Target, dTTP/UTP pyrophosphatase from a Betaproteobacteria bacterium: MKLKNSSIPAIYLASQSPRRRDLLRSAGLAPIVIAPDSDQDPEQLERTLPGEVPLAYVKRVANAKLQQALLQLNRLSPQRRPRPADLIIAADTVVALDGESLGKPANRSQAGKMLARLSDKTHEVITSVSISRFDVRDSGEVTVRSEVTFAPLSQAWIKAYVDSKEPMDKAGGYGIQGAAGSLIPRISGSYSGIMGLPLHETLLLIQRLSRKR

Starting design, an antibody Fv numbered sequentially along each chain: VH: EVQLQESGPSLVKPSQTLSLTCSVTGDSVRTDIWSWIRKFPGNKLEYMGYIFTEKDKYYHPSLKSRISITRDTSKNQYYLQLNSVTTEDTATYYCASFFLDVWGAGTTVTVSS VL: DIVLTQSPATLSVTPGDSVSLSCRASQSVYIYLHWYQQKSHESPRLLIKYISSLMSGIPSRFSGSGSGTDFTLSINSVETEDFGMYFCQQSASFPPTFGGGTKLEIK

Folding the sequences together gives this model.
């Protein structure tokens, strides 16, 4: 049973990522997931731009996801809309190596190539979170950069991991919480940011935007 | 509230280097991405490029051989340098935030002998 | 580069008139279309982001619409403070580009 208090803003999540939903839930929040409309085009929204550095990409896409969600919610009838002070959250995560963004692999061959590139190296995981009040009177953004170091990855390990299909829905072709975690001797930064939502920084931003009164 | 202010010379001779400063208040140059835009006579606006760090920059392809964008986080400033200017570089120059929602007041630079 | 073509170049109106300004993109910009106002001796001011989202503090007489390649800025009942230049801008591709502008002037 979900209890609503008129003084506590509801949290809407414009993300299909189960990990982002679960991270927010682990902090005691009850996010309402916004399902995309059938006329939305994620390929056009998230298109990599030539020459765009990974940080600019992730900030642009996180903000664009937020704005698309706001457009979607404003098309609802007035009684189905979020309240003016309710918060809308979107995020985006990229894996960056040598100034290049590594997205979700399109197929198993690409997943294997991504993992081979990341083997025995330190790369960045960059997550940007954009949050706005529904009435757009206040908003904020936070971007968290973390480093992840892989041990050497054997071809046999890469093949077994790719065959598990675990890589296919994750930037860089891996998830730190899964089997790939056994080959990650070191991280620096935000563990939850590497998973897809920097929880500490996100909660601080939620707190700030909820206190605007 | 974030505020941006350009400063630098209003007159530069052809073949010289144009150098401008953007002073930022109300936000940190270190933690965000910052842009330069210019407006030519005749109301044509051109995005010139951005900087996040010394390694993370974007330059418009037509300017890439002549442009440099740098920053000094201790002064909370970032800079535009445009080499080998011609009269066609006469414009009003603006600094702006990454999403182009906050702009400086602009500074007009004339390139003339 | 994505070319944004604005029409008309100049629009002469009387205060109280309702107007529409056109912006056409050379290829789809999806939701990445924004509108700016620039008055004499001022910097550009963002009015509308992502087709139709009004910036805080912008009067409700301004609205945006469109999709894909064709976009419209509408001003319902123009006020004297609205005269100036209007630009569309796309952020769907690098470099970001601006339209050539529409001058809104008193008739």
């Amino acid at each position: 049973m979900k209890l609503k208090n008129s003084s506590i803003p509801a949290i809407y999540l414009a993300s299909q990522s189960p990990r982002r939903r679960d991270l927010l839930r682990s902090a005691g929040l009850a996010p309402i997931v916004i399902a995309p409309d059938s006329d939305q085009d994620p390929e056009q929204l998230e298109r990599t731009l030539p020459g765009e550095v990974p940080l600019a990409y992730v900030k642009r896409v996180a903000n664009a996801k937020l704005q698309q969600a706001l457009l979607q919610l404003n098309r609802l009838s007035p009684q189905r809309r979020p309240r003016p002070a309710d918060l809308i959250i979107a995020a985006d995560t990229v894996v960056a190596l040598d100034g290049e963004s590594l997205g979700k692999p399109a197929n198993r061959s690409q997943a294997g190539k991504m993992l081979a590139r990341l083997s025995d190296k330190t790369h960045e995981v960059i997550t940007s979170v954009s949050i706005s009040r529904f009435d757009v009177r206040d908003s904020g953004e936070v971007t968290v950069r973390s480093e992840v170091t892989f041990a050497p990855l054997s071809q046999a390990w890469i093949k077994a991991y790719v065959d598990s299909k675990e890589p296919m829905d994750k930037a860089g072709g891996y998830g730190i919480q899964g089997a790939a975690g056994s080959l990650i001797p070191r991280i620096s930064g935000s563990y939850s940011g590497i998973m897809g939502l920097p929880l500490h920084e996100t909660l601080l931003l939620i707190q700030r935007l909820s206190r605007k009164r | 509230e974030v505020q941006l202010q350009e400063s630098g010379p209003s007159l530069v001779k052809p073949s010289q280097t144009l150098s401008l400063t953007c002073s930022v208040t109300g936000d940190s140059v270190r933690t965000d991405i910052w842009s330069w835009i210019r407006k030519f006579p005749g109301n044509k606006l051109e995005y010139m490029g951005y900087i996040f760090t010394e390694k993370d920059k974007y330059y418009h392809p037509s300017l890439k051989s002549r442009i440099s964008i740098t920053r000094d986080t201790s002064k909370n400033q970032y800079y535009l340098q445009l080499n080998s200017v011609t009269t066609e570089d006469t414009a009003t120059y603006y600094c702006a935030s990454f999403f182009l929602d906050v702009w400086g007041a602009g500074t007009t630079v004339t390139v003339s002998s | 580069d994505i070319v944004l073509t604005q029409s008309p170049a100049t629009l002469s109106v009387t205060p109280g008139d309702s107007v529409s300004l056109s912006c056409r993109a050379s290829q789809s910009v999806y939701i990445y279309l924004h509108w700016y106002q620039q008055k004499s001796h001022e910097s550009p001011r963002l009015l509308i982001k992502y087709i139709s989202s009004l910036m805080s503090g912008i009067p409700s007489r301004f609205s945006g619409s469109g999709s894909g390649t064709d976009f419209t800025l509408s001003i319902n009942s123009v006020e004297t403070e609205d005269f100036g230049m209007y630009f569309c801008q796309q952020s769907a591709s690098f470099p970001p580009t601006f339209g050539g502008g529409t001058k809104l002037e008193i008739k």

Every structure and effect below was computed by a structure prediction model; no binding was ever measured.

## Trial 1: light-chain Y50F and S93A

Light-chain Tyr50, in CDR-L2, hydrogen-bonded to target Asn63 and packed against Ala64 and Gln67. Light-chain Ser93, in CDR-L3, only grazed Arg47 and Leu49. With Y50F and S93A in place, the binder appeared, by prediction, to match the starting design, which remained the current lead. Phe50 lost the hydrogen bond but lay against Asn63, Ala64 and Gln67, while Ala93 still grazed Leu49. The retained aromatic ring probably made up for the missing hydroxyl.

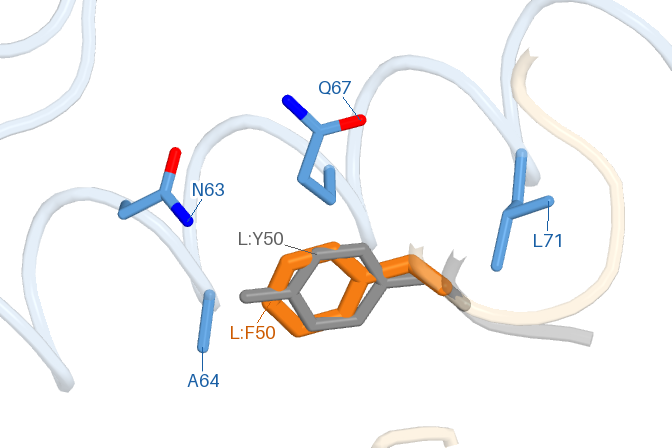
Close-up of light-chain Y50F, with the old side chain in gray, the new one in orange and target residues Asn63, Ala64, Gln67 and Leu71 in blue. Here and below, any dashes link polar atoms that lie close in one sampled model; the discussion ignores those that don't recur across predictions.

## Trial 2: light-chain K49L and A92Y

Light-chain Lys49, a framework residue, packed against target Gln67. Light-chain Ala92, in CDR-L3, made a hydrogen bond to Arg47 through its own backbone. K49L and A92Y together were predicted to make binding much weaker, and the current lead stayed. The model did not settle on a reliable placement for this variant, so its contacts cannot explain the drop. The much larger tyrosine may have crowded the site, but the two mutations were not separated.

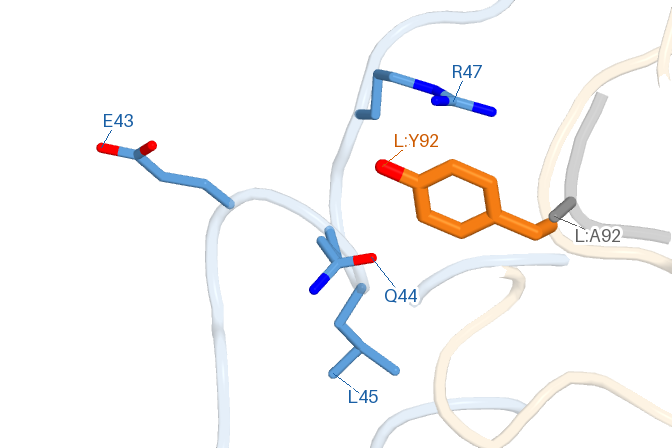
Close-up of light-chain A92Y, the variant laid onto the earlier design's pose, with target residues Glu43, Gln44, Leu45 and Arg47.

## Trial 3: heavy-chain D32L and I33T

Both mutations fell in CDR-H1. Heavy-chain Asp32 formed a salt bridge with target Lys59, and its neighbor Ile33 packed against Leu55 and Ala56. For the D32L and I33T variant, the predicted binding affinity declined sharply, so the current lead was kept. Leu32 lay against Glu141, and Thr33 made only slight contact with Leu55 and Lys59. Heavy-chain Tyr50 also lost its hydrogen bond to the backbone of Val53. The smaller, more polar threonine probably suited the greasy patch poorly, though D32L may have contributed.

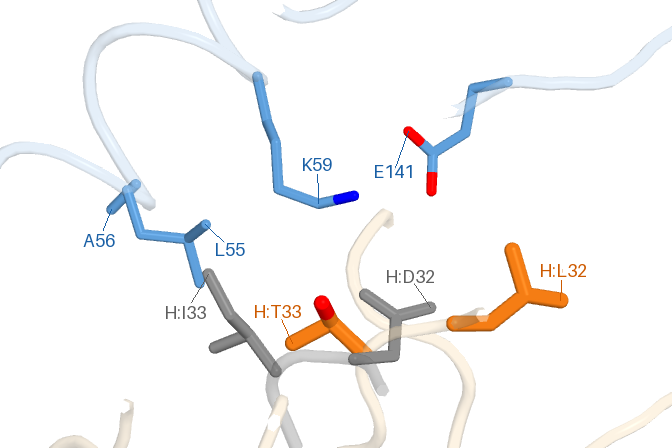
Close-up of heavy-chain D32L and I33T, with target residues Leu55, Ala56, Lys59 and Glu141.

## Trial 4: light-chain F94S and P96Y

Light-chain Phe94, in CDR-L3, packed against target Leu49 and Glu52. Pro96, in the same loop, had no lasting contact. When F94S and P96Y were introduced, the complex with the target was predicted to be tighter, and this variant became the current lead. Ser94 hydrogen-bonded to the backbone of Pro50 and packed against that residue; Tyr96 touched Leu49, Glu52 and Arg60 lightly. Heavy-chain Tyr58 also gained contact with Gly51. A small polar side chain probably suits this loop, though the share owed to each mutation is unknown.

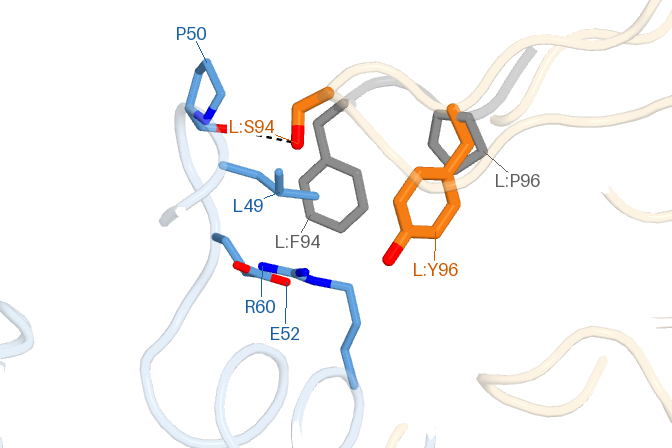
Close-up of light-chain F94S and P96Y, with target residues Leu49, Pro50, Glu52 and Arg60.

## Trial 5: heavy-chain F98L and light-chain Y96V

Heavy-chain Phe98, in CDR-H3, packed against target Ala56 and Lys59. Light-chain Tyr96 had only its light contacts with Leu49, Glu52 and Arg60. Following F98L and Y96V, the binder was expected to bind the target as tightly as the current lead, which was not replaced. Leu98 kept Lys59 but not Ala56, Val96 had no steady contact, and heavy-chain Phe99 gained Arg60. Leucine is still hydrophobic, which may be enough at position 98.

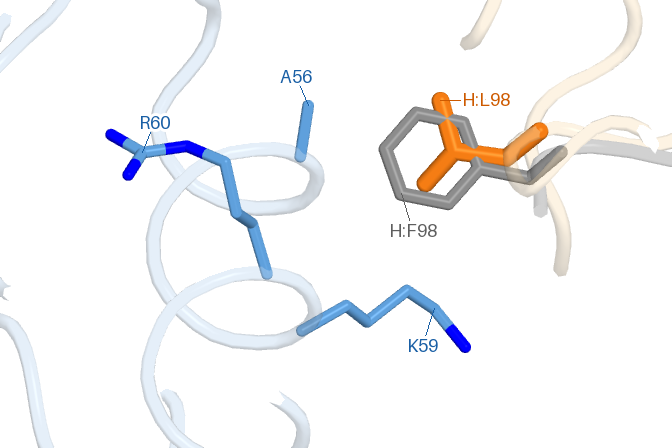
Close-up of heavy-chain F98L, with target residues Ala56, Lys59 and Arg60.

## Trial 6: heavy-chain Y50A and light-chain Y96H

Heavy-chain Tyr50, in CDR-H2, hydrogen-bonded to the backbone of target Val53 and packed against Val53 and Ala56. Light-chain Tyr96 was still a minor contact. With Y50A and Y96H in place, the binder appeared, by prediction, to fall far short of the current lead, which stayed. Ala50 reached nothing steadily, His96 merely grazed Leu49, and the pose shifted. Heavy-chain Phe52 lost Leu55 and Arg145, and Tyr58 lost Gly51. Alanine has neither the ring nor the hydroxyl of tyrosine, a likely cause of much of the loss.

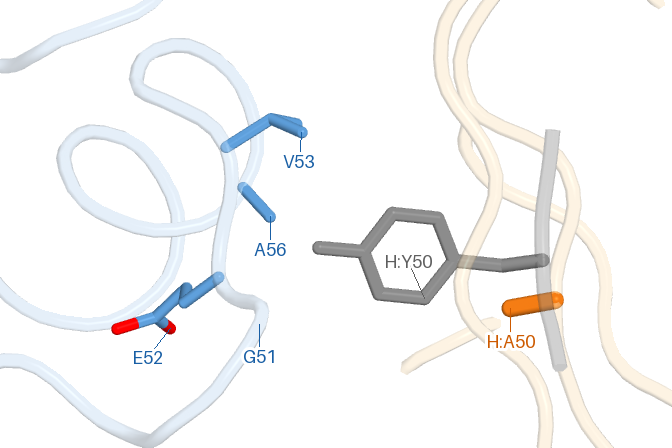
Close-up of heavy-chain Y50A, with target residues Gly51, Glu52, Val53 and Ala56.

## Trial 7: heavy-chain F99N and light-chain L54V

Heavy-chain Phe99, in CDR-H3, packed against target Lys59 and Asn63. Light-chain Leu54, in CDR-L2, brushed Val136. F99N and L54V were predicted to make binding weaker, and the current lead was retained. Asn99 held no steady contact, and neighboring Phe98 lost Lys59; Val54 brushed Val136 as before. The likelier reason is the loss of a large hydrophobic ring at position 99.

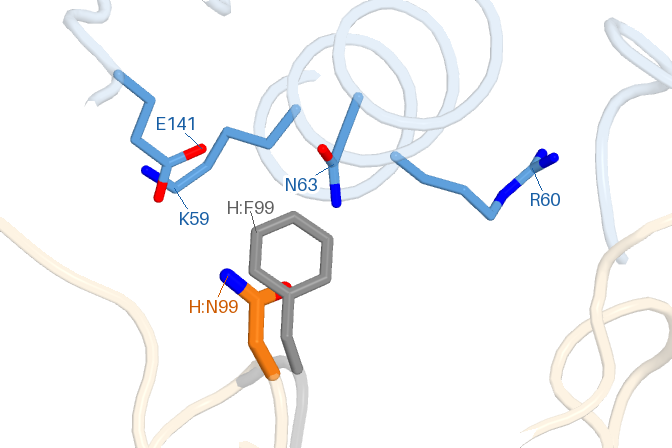
Close-up of heavy-chain F99N, with target residues Lys59, Arg60, Asn63 and Glu141.

## Trial 8: heavy-chain D56I and light-chain Y32L

Heavy-chain Asp56, in CDR-H2, packed against target Val53. Light-chain Tyr32, in CDR-L1, hydrogen-bonded to Arg60 and to the backbone of Leu45, and packed against Leu45, Arg60 and Ala64. For the D56I and Y32L variant, the predicted binding affinity declined sharply, leaving the current lead in place. No trustworthy pose emerged, so the contacts offer no direct explanation. Leucine cannot hydrogen-bond through its side chain, which may have mattered, but D56I cannot be ruled out.

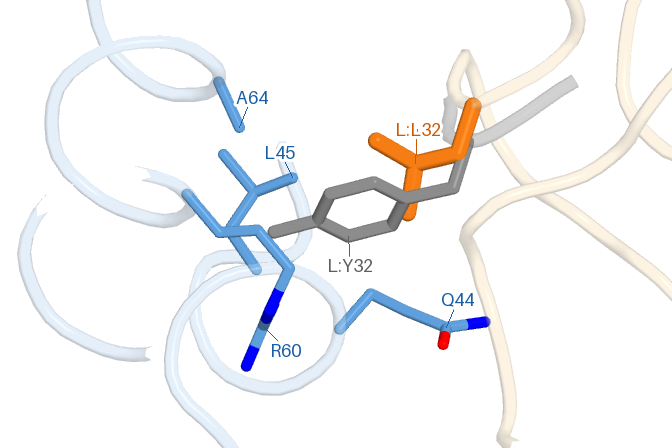
Close-up of light-chain Y32L, with target residues Gln44, Leu45, Arg60 and Ala64.

## Trial 9: heavy-chain I33V and light-chain S93Y

In the current lead, heavy-chain Ile33 packed against target Leu55, Ala56 and Lys59, while light-chain Ser93 only grazed Leu49. When I33V and S93Y were introduced, the complex with the target was predicted to be much weaker, and the lead did not change. Val33 kept Leu55 and Lys59 but lost Ala56. Tyr93 packed against Arg47, while light-chain Ser28 lost its hydrogen bond to Gln44 and Ser94 its packing on Pro50. Valine's smaller side chain may fill the site less well, but bulky Tyr93 could equally be at fault.

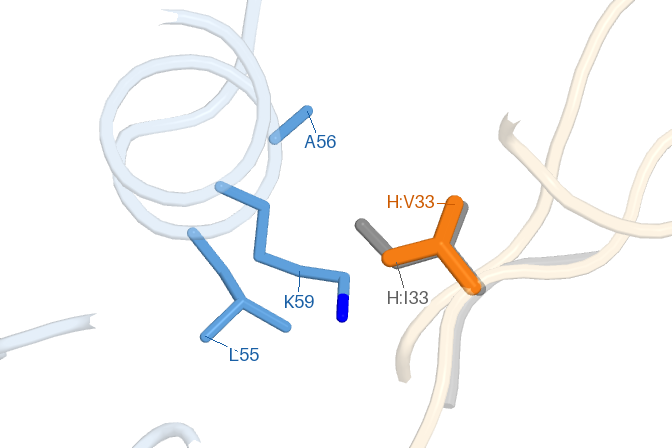
Close-up of heavy-chain I33V, with target residues Leu55, Ala56 and Lys59.

## Trial 10: heavy-chain D32M and light-chain A92V

Heavy-chain Asp32 held its salt bridge with target Lys59, and light-chain Ala92 lightly touched Leu49. Following D32M and A92V, the binder was expected to bind the target as tightly as the current lead, which was kept. It did so in a different pose: Met32 packed against Gln67, while Val92 packed against Pro78 and made a backbone hydrogen bond to Arg81. The changed pose means this result says little about what either position needs at the original site.

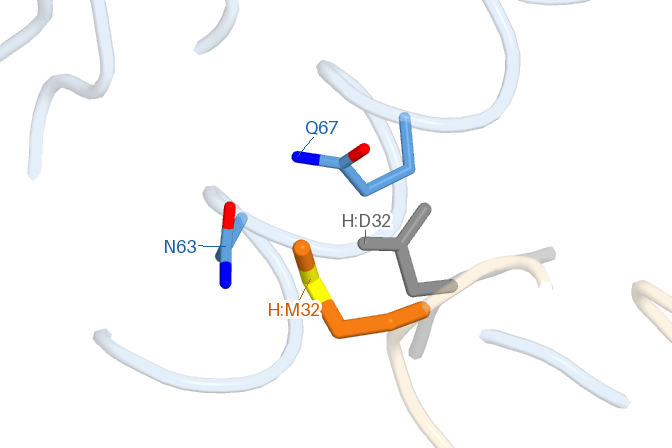
Close-up of heavy-chain D32M, the old binder laid onto the new pose, with target residues Asn63 and Gln67.

## Trial 11: heavy-chain F98W and light-chain Y50R

Heavy-chain Phe98 packed against target Ala56 and Lys59. Light-chain Tyr50 hydrogen-bonded to Asn63 and packed against Ala64 and Gln67. With F98W and Y50R in place, the binder appeared, by prediction, to underperform the current lead by a wide margin, and the lead stood. The predicted placement was unreliable, so the contacts do not explain the result. Arginine brings a charge and lacks the aromatic ring that Y50F had preserved, one possible reason; the bulkier tryptophan is another suspect.

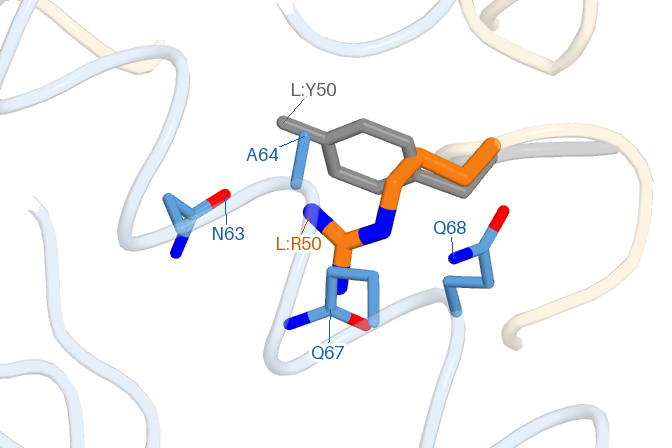
Close-up of light-chain Y50R, the variant laid onto the earlier design's pose, with target residues Asn63, Ala64, Gln67 and Gln68.

## Trial 12: heavy-chain Y50H and Y58L

Both mutations were in CDR-H2. Heavy-chain Tyr50 hydrogen-bonded to the backbone of target Val53 and packed against Val53 and Ala56; Tyr58 packed against Gly51. Y50H and Y58L were predicted to make binding much weaker, so the current lead carried on. His50 found no steady contact, whereas Leu58 kept Gly51. Light-chain Ser28 and Ser94 lost their hydrogen bonds to Gln44 and the Pro50 backbone, though Tyr96 gained Leu49. The smaller, more polar histidine probably could not replace Tyr50.

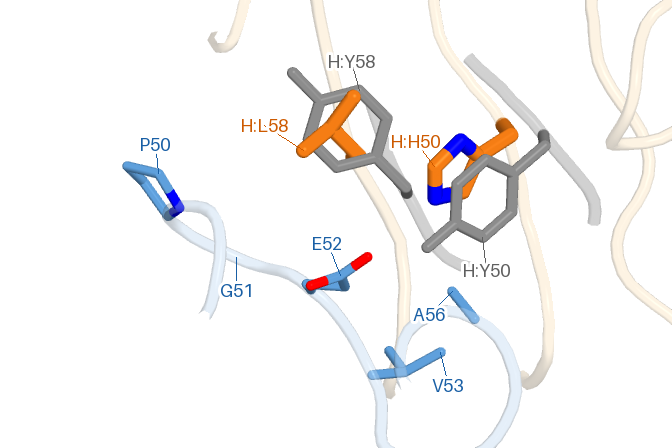
Close-up of heavy-chain Y50H and Y58L, with target residues Pro50, Gly51, Glu52, Val53 and Ala56.

## Trial 13: heavy-chain I33L and light-chain S53T

Heavy-chain Ile33 packed against target Leu55, Ala56 and Lys59. Light-chain Ser53, in CDR-L2, lightly touched Gln67 and Leu71. For the I33L and S53T variant, the predicted binding affinity improved, and it became the current lead. Leu33 kept all three contacts, and Thr53 packed against Val136. Threonine's extra methyl group may account for that new hydrophobic contact, but the gain cannot be divided between the mutations.

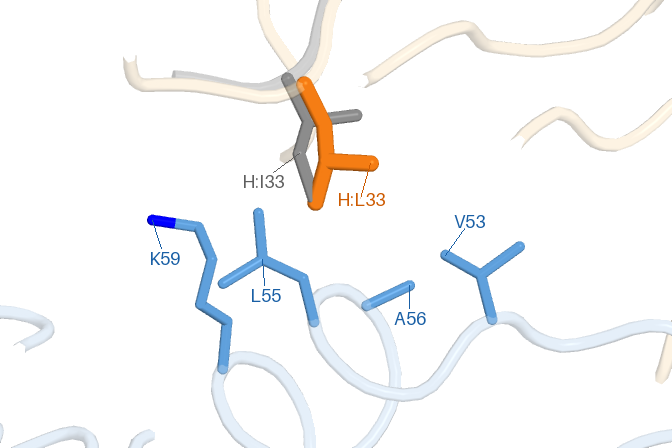
Close-up of heavy-chain I33L, with target residues Val53, Leu55, Ala56 and Lys59.

## Trial 14: light-chain Y30R and Y32M

Both mutations were in CDR-L1. Light-chain Tyr30 hydrogen-bonded to target Gln68 and the backbone of Asp41, and packed against Asp41, Gln44, Leu45 and Gln68. Tyr32 hydrogen-bonded to Arg60 and the backbone of Leu45, and packed against Leu45, Arg60 and Ala64. When Y30R and Y32M were introduced, the complex with the target was predicted to be weaker, and the current lead was not displaced. Arg30 kept only Gln44 and Met32 only Ala64. Thr53 gained a hydrogen bond to Gln67, but losing two aromatic, hydrogen-bonding side chains probably outweighed it.

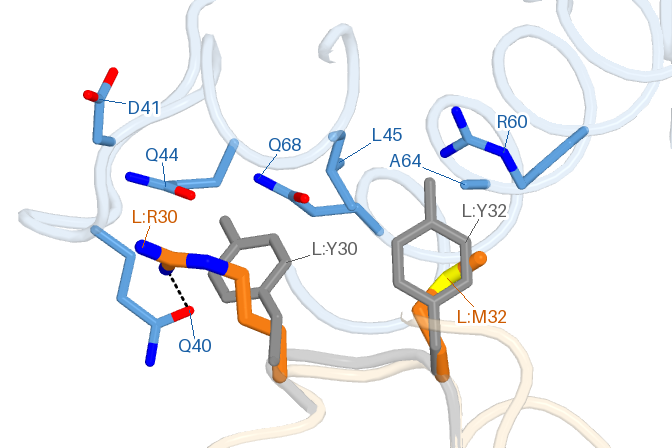
Close-up of light-chain Y30R and Y32M, with target residues Gln40, Asp41, Gln44, Leu45, Arg60, Ala64 and Gln68.

## Final design

The best design overall was the variant from trial 13, carrying heavy-chain I33L and light-chain S53T, F94S and P96Y. It was predicted to bind far more tightly than the starting design.

Final design: VH: EVQLQESGPSLVKPSQTLSLTCSVTGDSVRTDLWSWIRKFPGNKLEYMGYIFTEKDKYYHPSLKSRISITRDTSKNQYYLQLNSVTTEDTATYYCASFFLDVWGAGTTVTVSS VL: DIVLTQSPATLSVTPGDSVSLSCRASQSVYIYLHWYQQKSHESPRLLIKYISTLMSGIPSRFSGSGSGTDFTLSINSVETEDFGMYFCQQSASSPYTFGGGTKLEIK

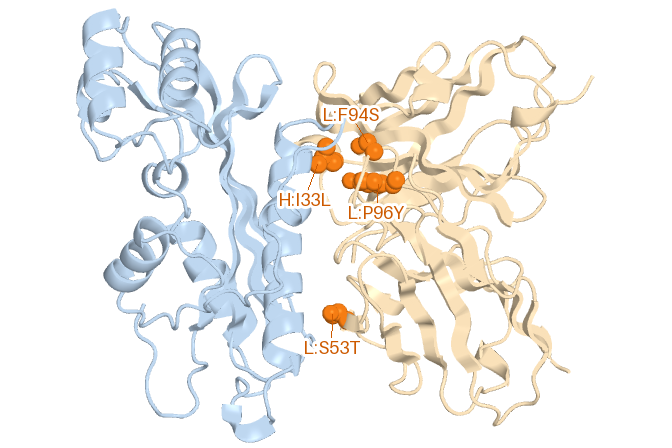
The whole final complex, with the target in pale blue, the binder in pale orange and the side chains that differ from the start as orange spheres.

## What this target wants from a binder

The predictions favor a large aliphatic side chain at heavy-chain 33, against target Leu55, Ala56 and Lys59: leucine or isoleucine, since threonine and valine appeared only in much weaker pairs. They favor tyrosine at heavy-chain 50, beside Val53, where alanine and histidine both lost contact. Phenylalanine is favored at heavy-chain 99; position 98 seems to accept leucine, while tryptophan is doubtful.

On the light chain, the predictions favor tyrosines at 30 and 32, which combine ring packing with hydrogen bonds around Asp41, Leu45, Arg60 and Gln68. Position 50 seems to need an aromatic ring more than a hydroxyl, and arginine there is a risk. Serine at 94, near Pro50, and threonine at 53, near Val136, came with predicted gains, though each arrived with a partner. Position 96 looks tolerant. Bulky tyrosine at 92 or 93 is best avoided, with the caution that each was tried only alongside another mutation. The salt bridge from heavy-chain Asp32 to Lys59 is worth keeping, but its value remains unsettled, because methionine matched it in a different pose.